Side-chain changes in a minibinder against Thalassospira MutT

An arginine in a loop of the target stood out in the starting model, meeting both a binder aspartate and the backbone of a binder helix. The target was the DNA mismatch repair protein MutT from Thalassospira, and the binder was a helical miniprotein of 65 residues. Every structure here was computed and every binding outcome inferred from those models, with nothing measured.

Target sequence: MAGPIFGTPRMGQSYNVQDCVYAVIKRENGDVAVARTPKGIVLLGGGVEDGESERDALYREAYEESGYRAHILSRLGFASQYVNNAAKDRFRLKRATFFLCELTEKIGPPVDQDHELLWLPYKEAHESLIRPFHRWALEFVR

Starting binder: DELSEEEIQELVEKMYEMDEEELISFAKEVKENGESDSVKEVILEFLGQNDDLNKYYMEVKKILK

Modelled complex:
């Protein structure tokens, strides 16, 4: 389980591990898929649920957040990040596998109404992503 | 230019004690003082790792440019 760790934990705070998956998606014109959310710009993805494989989690998250079917091309790498949500008393070390993916057919409207799929040029996506480990993963397709 | 692990931890612990208004004022001070890119990067990472602060990320990034 080697990979960079991003963020700095709060001193004295216990952190719970959350396994996550994220999709790095670049289409032929060079644009990168991201989601605009109330928190900011993030990669498509999220937590792996109990009894769920990483592949199934990635497929589910891509559909929920964009409405598209995803196809995994390859595994890019692994990285972790400390994330605090003090309002919810939630402190997590997100341990994430990043996959190179493409979006294929639109299945329907996204389930997550507060997510908007955007296609941004690489440089704009990299500058706008709020999570350091998302930016790190995007660099694989620079 | 590059901050040590101890310097990063010290900066982060200082920021944990700030509210949102204080963090924005701190970013302006960092820009005015011409602090290194390493310091600016730690501030942005701090904002990105704290969900209650994510909404300030782009504002602070503009301040620090």
């Amino acid at each position: 389980m080697a990979g960079p760790i991003f963020g700095t934990p709060r001193m004295g705070q216990s952190y719970n591990v959350q396994d996550c998956v994220y999709a790095v998606i670049k289409r032929e014109n060079g644009d990168v898929a991201v989601a605009r959310t109330p928190k900011g710009i993030v990669l498509l993805g999220g937590g792996v649920e109990d009894g769920e494989s990483e592949r199934d989690a990635l497929y589910r998250e891509a559909y929920e957040e964009s409405g598209y079917r995803a196809h995994i091309l390859s595994r890019l790498g692994f990285a972790s990040q400390y994330v605090n949500n003090a309002a919810k008393d939630r402190f997590r070390l997100k341990r994430a596998t990043f996959f190179l993916c493409e979006l294929t057919e639109k299945i329907g409207p996204p389930v997550d109404q507060d997510h908007e799929l955007l296609w941004l040029p690489y440089k704009e996506a990299h500058e706008s992503l709020i999570r350091p480990f998302h930016r790190w993963a995007l660099e694989f397709v620079r | 230019d590059e901050l040590s692990e101890e310097e990063i931890q010290e900066l982060v612990e200082k920021m944990y004690e700030m509210d949102e208004e204080e963090l924005i004022s701190f970013a302006k001070e960092v820009k005015e003082n011409g602090e290194s890119d390493s310091v600016k990067e730690v501030i942005l990472e701090f904002l990105g790792q704290n969900d209650d602060l994510n909404k300030y990320y782009m504002e602070v990034k503009k301040i620090l440019k």

Each trial made one substitution in the working design, meaning the best binder so far.

The first trial was Y16->F in helix 1, where the tyrosine lay against target R10 and hydrogen-bonded to N84 and the T8 backbone. Predicted binding was unaffected, and tyrosine stayed. Phenylalanine kept the R10 contact without the hydrogen bonds, suggesting that the hydroxyl added little.

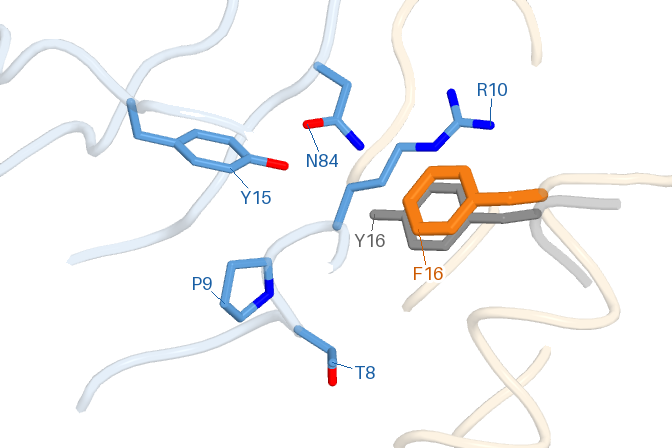
Y16->F near target T8, R10 and N84, with the old side chain gray, the new one orange and target residues blue. Throughout, dashed lines are the polar contacts of just the one model drawn; the description keeps to bonds found in a majority of the models.

G48->V replaced a helix 3 glycine whose backbone hydrogen-bonded to target R131. Carrying valine, the binder was predicted to bind worse than the working design. Valine kept that bond and touched target P132, but binder E45 lost P132, and binder D51 and D52 lost hydrogen bonds to target N85 and A87. The added bulk probably displaced its neighbors.

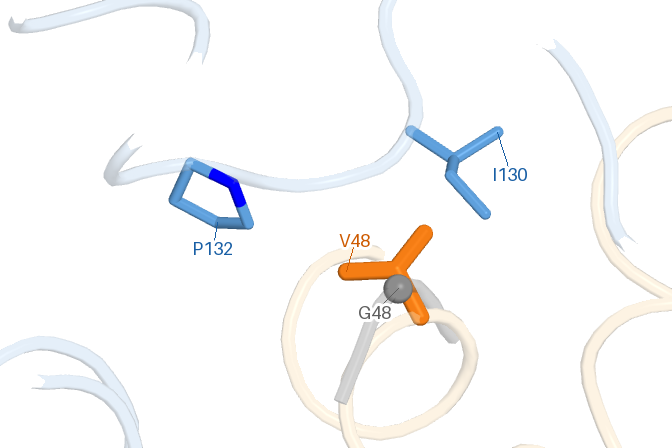
G48->V beside target I130 and P132.

N50->T changed a loop asparagine that rested against target N84 and hydrogen-bonded to it. The predicted outcome was an improvement, and T50 was carried forward. Threonine made the same contacts, while binder Y16 gained packing and Q49 a hydrogen bond with target N84, and binder K61 bonded to the target E127 backbone. The branched side chain may have steadied the loop.

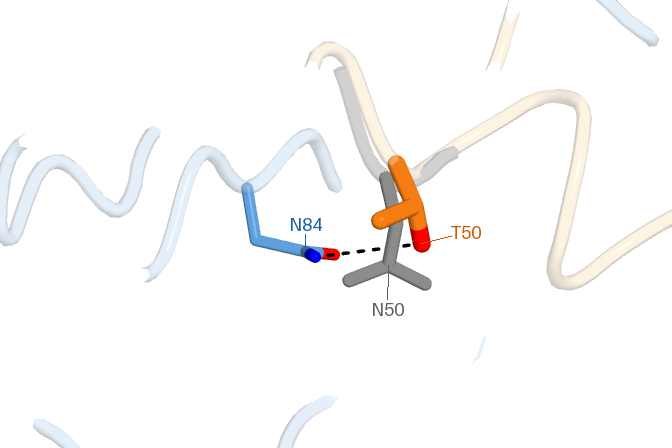
N50->T beside target N84.

Y57->I, in helix 4, replaced a tyrosine that lay on target I130 and hydrogen-bonded to R135. With isoleucine present, the modelled hold loosened greatly, and tyrosine stayed. Isoleucine found no lasting contact, and the binder sat differently on the target. It probably lacked the reach to span that hydrophobic and polar surface, though the roles of ring and hydroxyl were not separated.

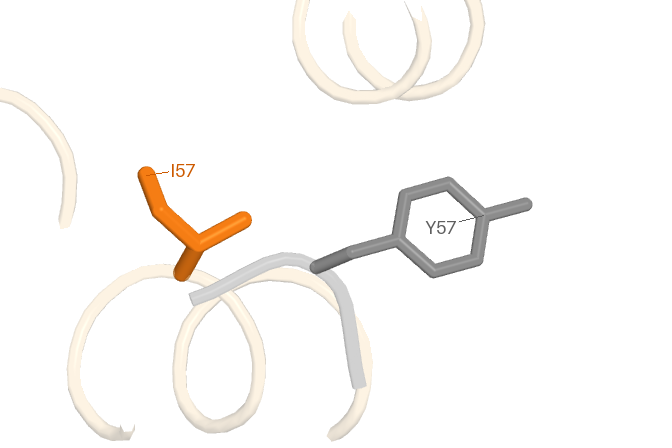
Y57->I, with the old binder laid onto the new pose and no target residue near enough to draw.

E45->D shortened a helix 3 glutamate that touched target G7 and P132 and hydrogen-bonded to the G7 backbone. Computed binding was enhanced, so D45 joined the working design. Aspartate left G7, stayed against P132 and formed a salt bridge with target R135. The charge pair may have helped, but so may simply removing glutamate from beside G7.

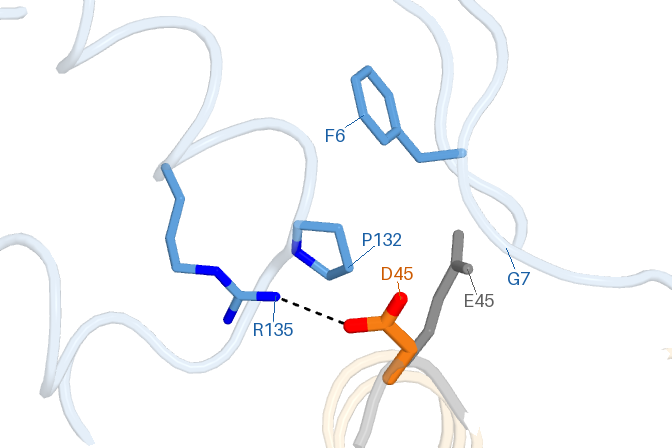
E45->D among target F6, G7, P132 and R135.

D51->S replaced the loop aspartate that formed salt bridges with target K39 and R131 and paired backbones with N84. Carrying serine, the binder was expected to bind far worse, and aspartate was retained. Serine preserved the backbone pairing, touched target N85 and hydrogen-bonded to R131. A neutral hydroxyl was apparently a poor replacement for a negative charge between these basic side chains.

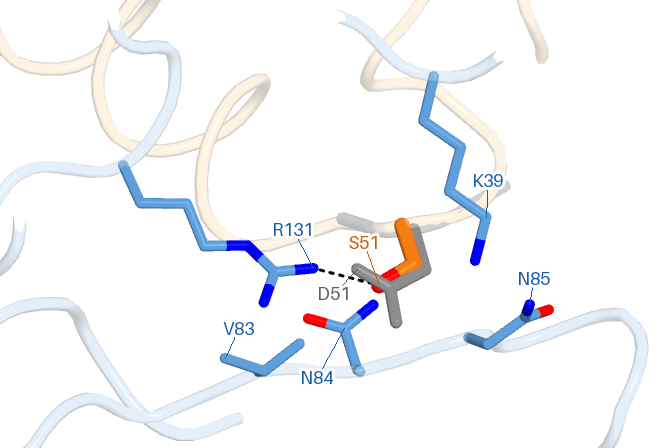
D51->S among target K39, N84, N85 and R131.

Q49->L changed a helix 3 glutamine that hydrogen-bonded to the target T8 backbone and to N84, with which it also paired backbones. The computed result was a loss. Leucine kept the backbone pairing and leaned on target Q81 and P132, but the other bonds disappeared, as did the one from binder T50 to target N84. Hydrophobic contact seemingly could not replace glutamine's polar fit.

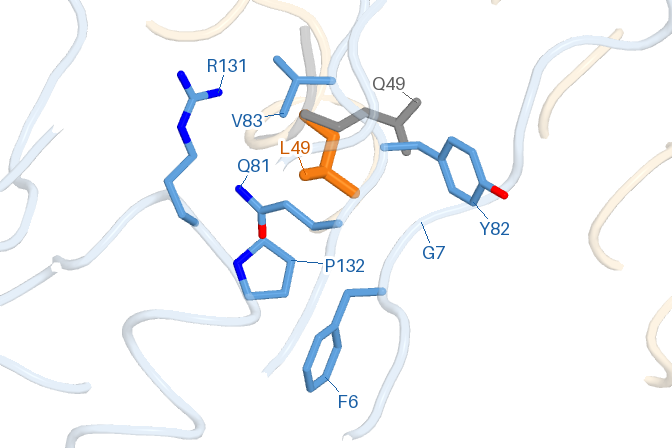
Q49->L near target G7, Q81, R131 and P132.

N54->S trimmed a helix 4 asparagine that sat against target K39 and I130. With serine in place, the predicted hold tightened, and S54 was adopted. Serine hydrogen-bonded to the K39 backbone, and the binder G48 backbone gained a bond to target Q81, although binder Y16 and Q49 gave up contacts with target N84. A smaller side chain probably let the helix settle against the target loop.

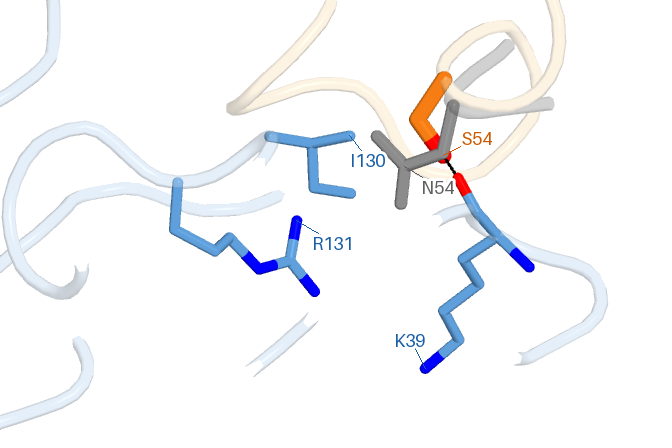
N54->S beside target K39, I130 and R131.

E13->D shortened a helix 1 glutamate that lay along target R10 and M11 and hydrogen-bonded to the M11 backbone. Modelled binding was essentially unaffected, and glutamate stayed. Aspartate only grazed target P9, R10 and M11, so the original contacts appeared dispensable.

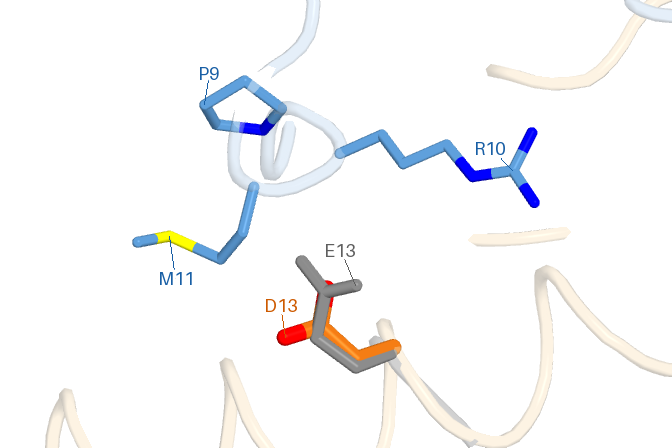
E13->D near target P9, R10 and M11.

S54->Y put an aromatic ring where serine had bonded to the target K39 backbone. Carrying tyrosine, the binder was predicted to bind far worse than the working design. The ring lay against target K39 and G40, but serine's bond was gone, along with backbone bonds from binder G48 to target Q81 and binder K55 to target K39. The ring probably wedged the surfaces apart.

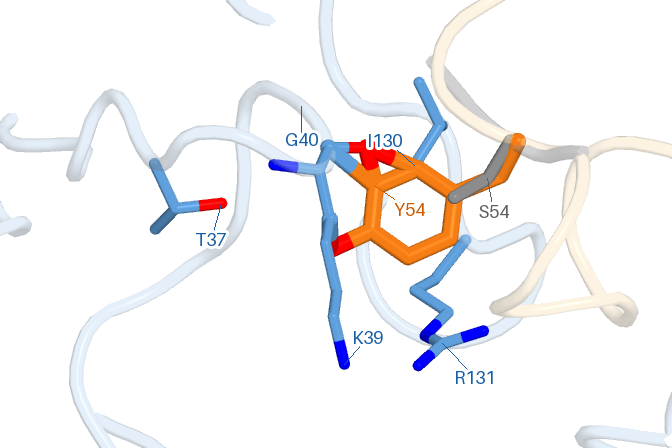
S54->Y among target K39, G40, I130 and R131.

D45->F replaced the aspartate that touched target P132 and paired with R135. The outcome for predicted engagement was no real change, so aspartate remained. Phenylalanine rested on P132 without a salt bridge, and binder M58 gained contact with target S128. Either ring packing on proline compensated, or the charge pair had never contributed much.

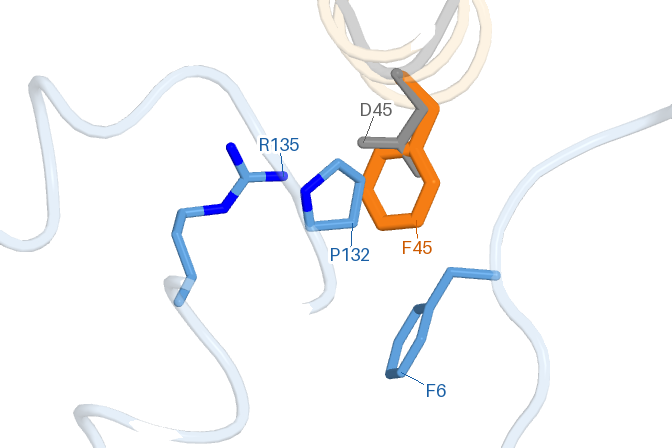
D45->F near target F6, P132 and R135.

M58->K changed a helix 4 methionine that only brushed target E127 and S128. With lysine present, the computed hold stayed about the same, and methionine was kept. Lysine made no persistent contact despite the nearby glutamate, consistent with a position at the edge of the interface.

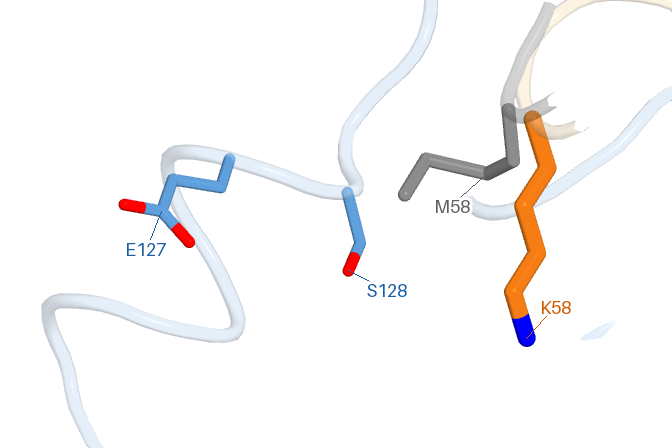
M58->K near target E127 and S128.

Q49->D replaced the glutamine bonded to the backbones of target T8 and N84. Predicted binding was diminished. Aspartate lost T8, hydrogen-bonded to target Q81 and held N84 through its backbone, while binder Y16 regained its N84 contacts. The shorter, charged side chain probably suited this spot less well than a neutral amide.

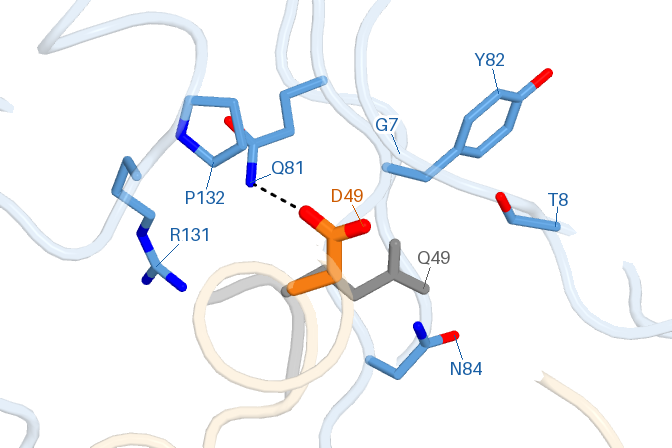
Q49->D among target T8, Q81, N84 and R131.

S54->F exchanged the serine on the target K39 backbone for a ring without a hydroxyl. Carrying phenylalanine, the binder was modelled as binding far worse. The ring contacted target K39, I130 and R131, but serine's bond vanished, as did the bond from binder G48 to target Q81 and the packing of binder D51 against K39. As with tyrosine, bulk was the likely problem.

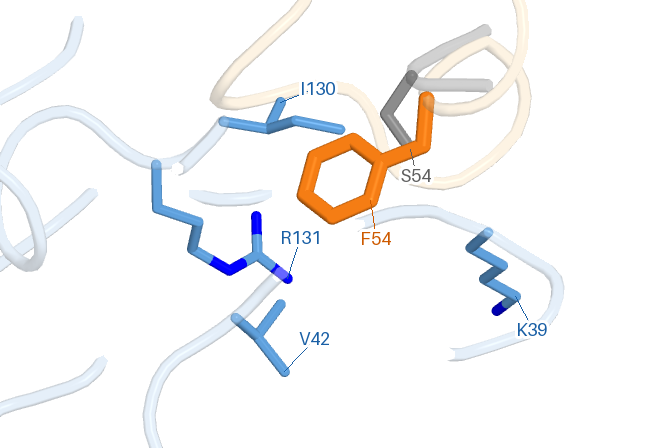
S54->F among target K39, V42, I130 and R131.

D52->P changed a loop aspartate that rested against target N85. The predicted outcome was a large loss. Proline scarcely reached N85, and binder D45 came away from target P132. Those modest changes hardly explained the size of the drop. Proline restricts backbone angles and lacks an amide hydrogen, so it may have distorted the loop next to binder D51.

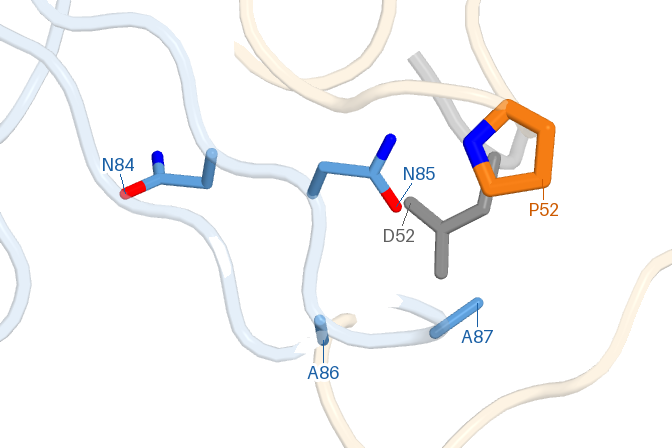
D52->P beside target N84, N85, A86 and A87.

S54->W substituted tryptophan for the serine bonded to the target K39 backbone. With it present, the expected hold loosened sharply, and serine stayed. The indole touched target K39, G40 and I130, but serine's bond and the backbone bonds lost with tyrosine were again missing. Crowding seemed to outweigh the added surface.

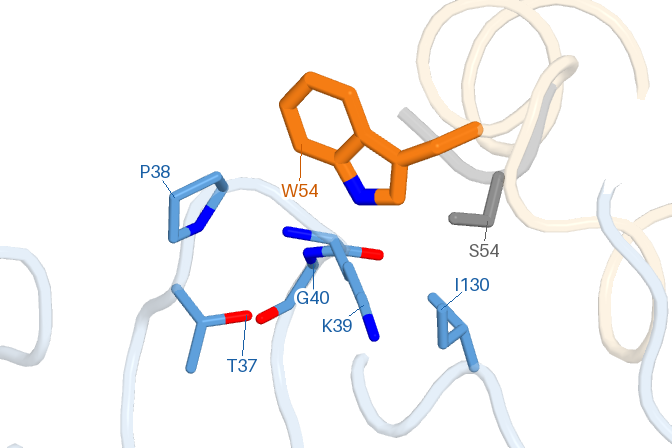
S54->W among target P38, K39, G40 and I130.

K55->H changed a helix 4 lysine whose backbone hydrogen-bonded to that of target K39. Computed binding was about unchanged, and lysine remained. Histidine made the same bond, presumably because this main-chain contact depended little on the side chain.

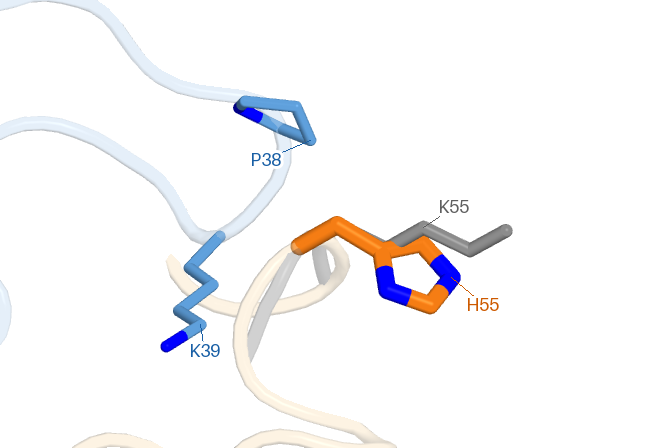
K55->H beside target P38 and K39.

Q49->H put an imidazole in place of the glutamine linking the target T8 and N84 backbones. Carrying histidine, the binder was predicted to bind worse, so glutamine stayed. Histidine preserved those links and added packing against target G7 and Q81, so the contacts did not explain the loss. Across the variants here, glutamine's shape and flexibility may have mattered more than the T8 bond alone.

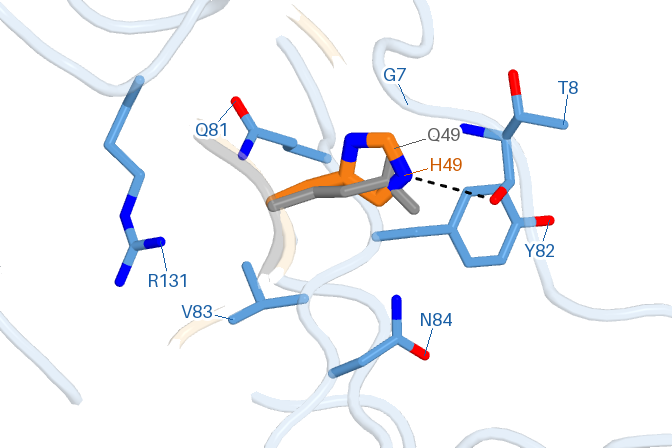
Q49->H among target G7, T8, Q81 and N84.

The best design overall was N50->T + E45->D + N54->S. It was predicted to bind far better than the starting binder, and its interface was modelled with confidence.

Final binder: DELSEEEIQELVEKMYEMDEEELISFAKEVKENGESDSVKEVILDFLGQTDDLSKYYMEVKKILK

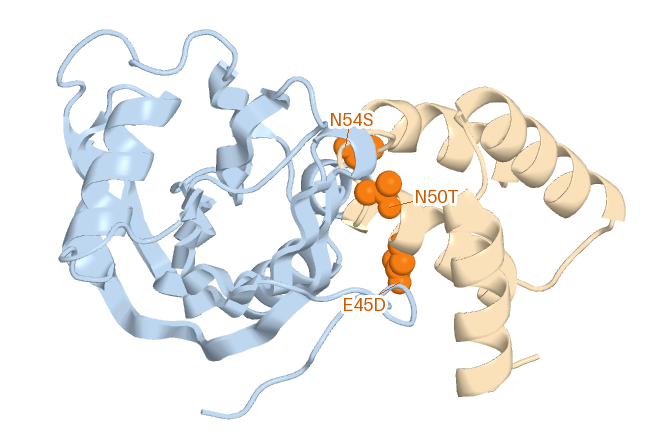
The final complex, with the target pale blue, the binder pale orange and the substituted side chains D45, T50 and S54 as orange spheres.

The predictions favored a binder centered on helix 3, the following loop and helix 4. The clearest side-chain needs were a negative charge at binder position 51, between target K39 and R131, and tyrosine at 57, reaching target I130 and R135. Binder position 54 did best with a small hydrogen-bonding serine against the target K39 backbone. Around target N84, the models preferred glutamine at binder 49 and threonine at 50. Beside target P132, aspartate at binder 45 beat glutamate, though phenylalanine served about as well as aspartate.

The predictions argued most strongly against aromatic rings at binder 54, proline at 52, serine at 51 and isoleucine at 57. They also disfavored valine in place of G48 and leucine, aspartate or histidine in place of Q49. Binder positions 13, 16, 55 and 58 each tolerated the one alternative tried. Near the target's K39 loop, a close polar fit was favored over extra hydrophobic bulk.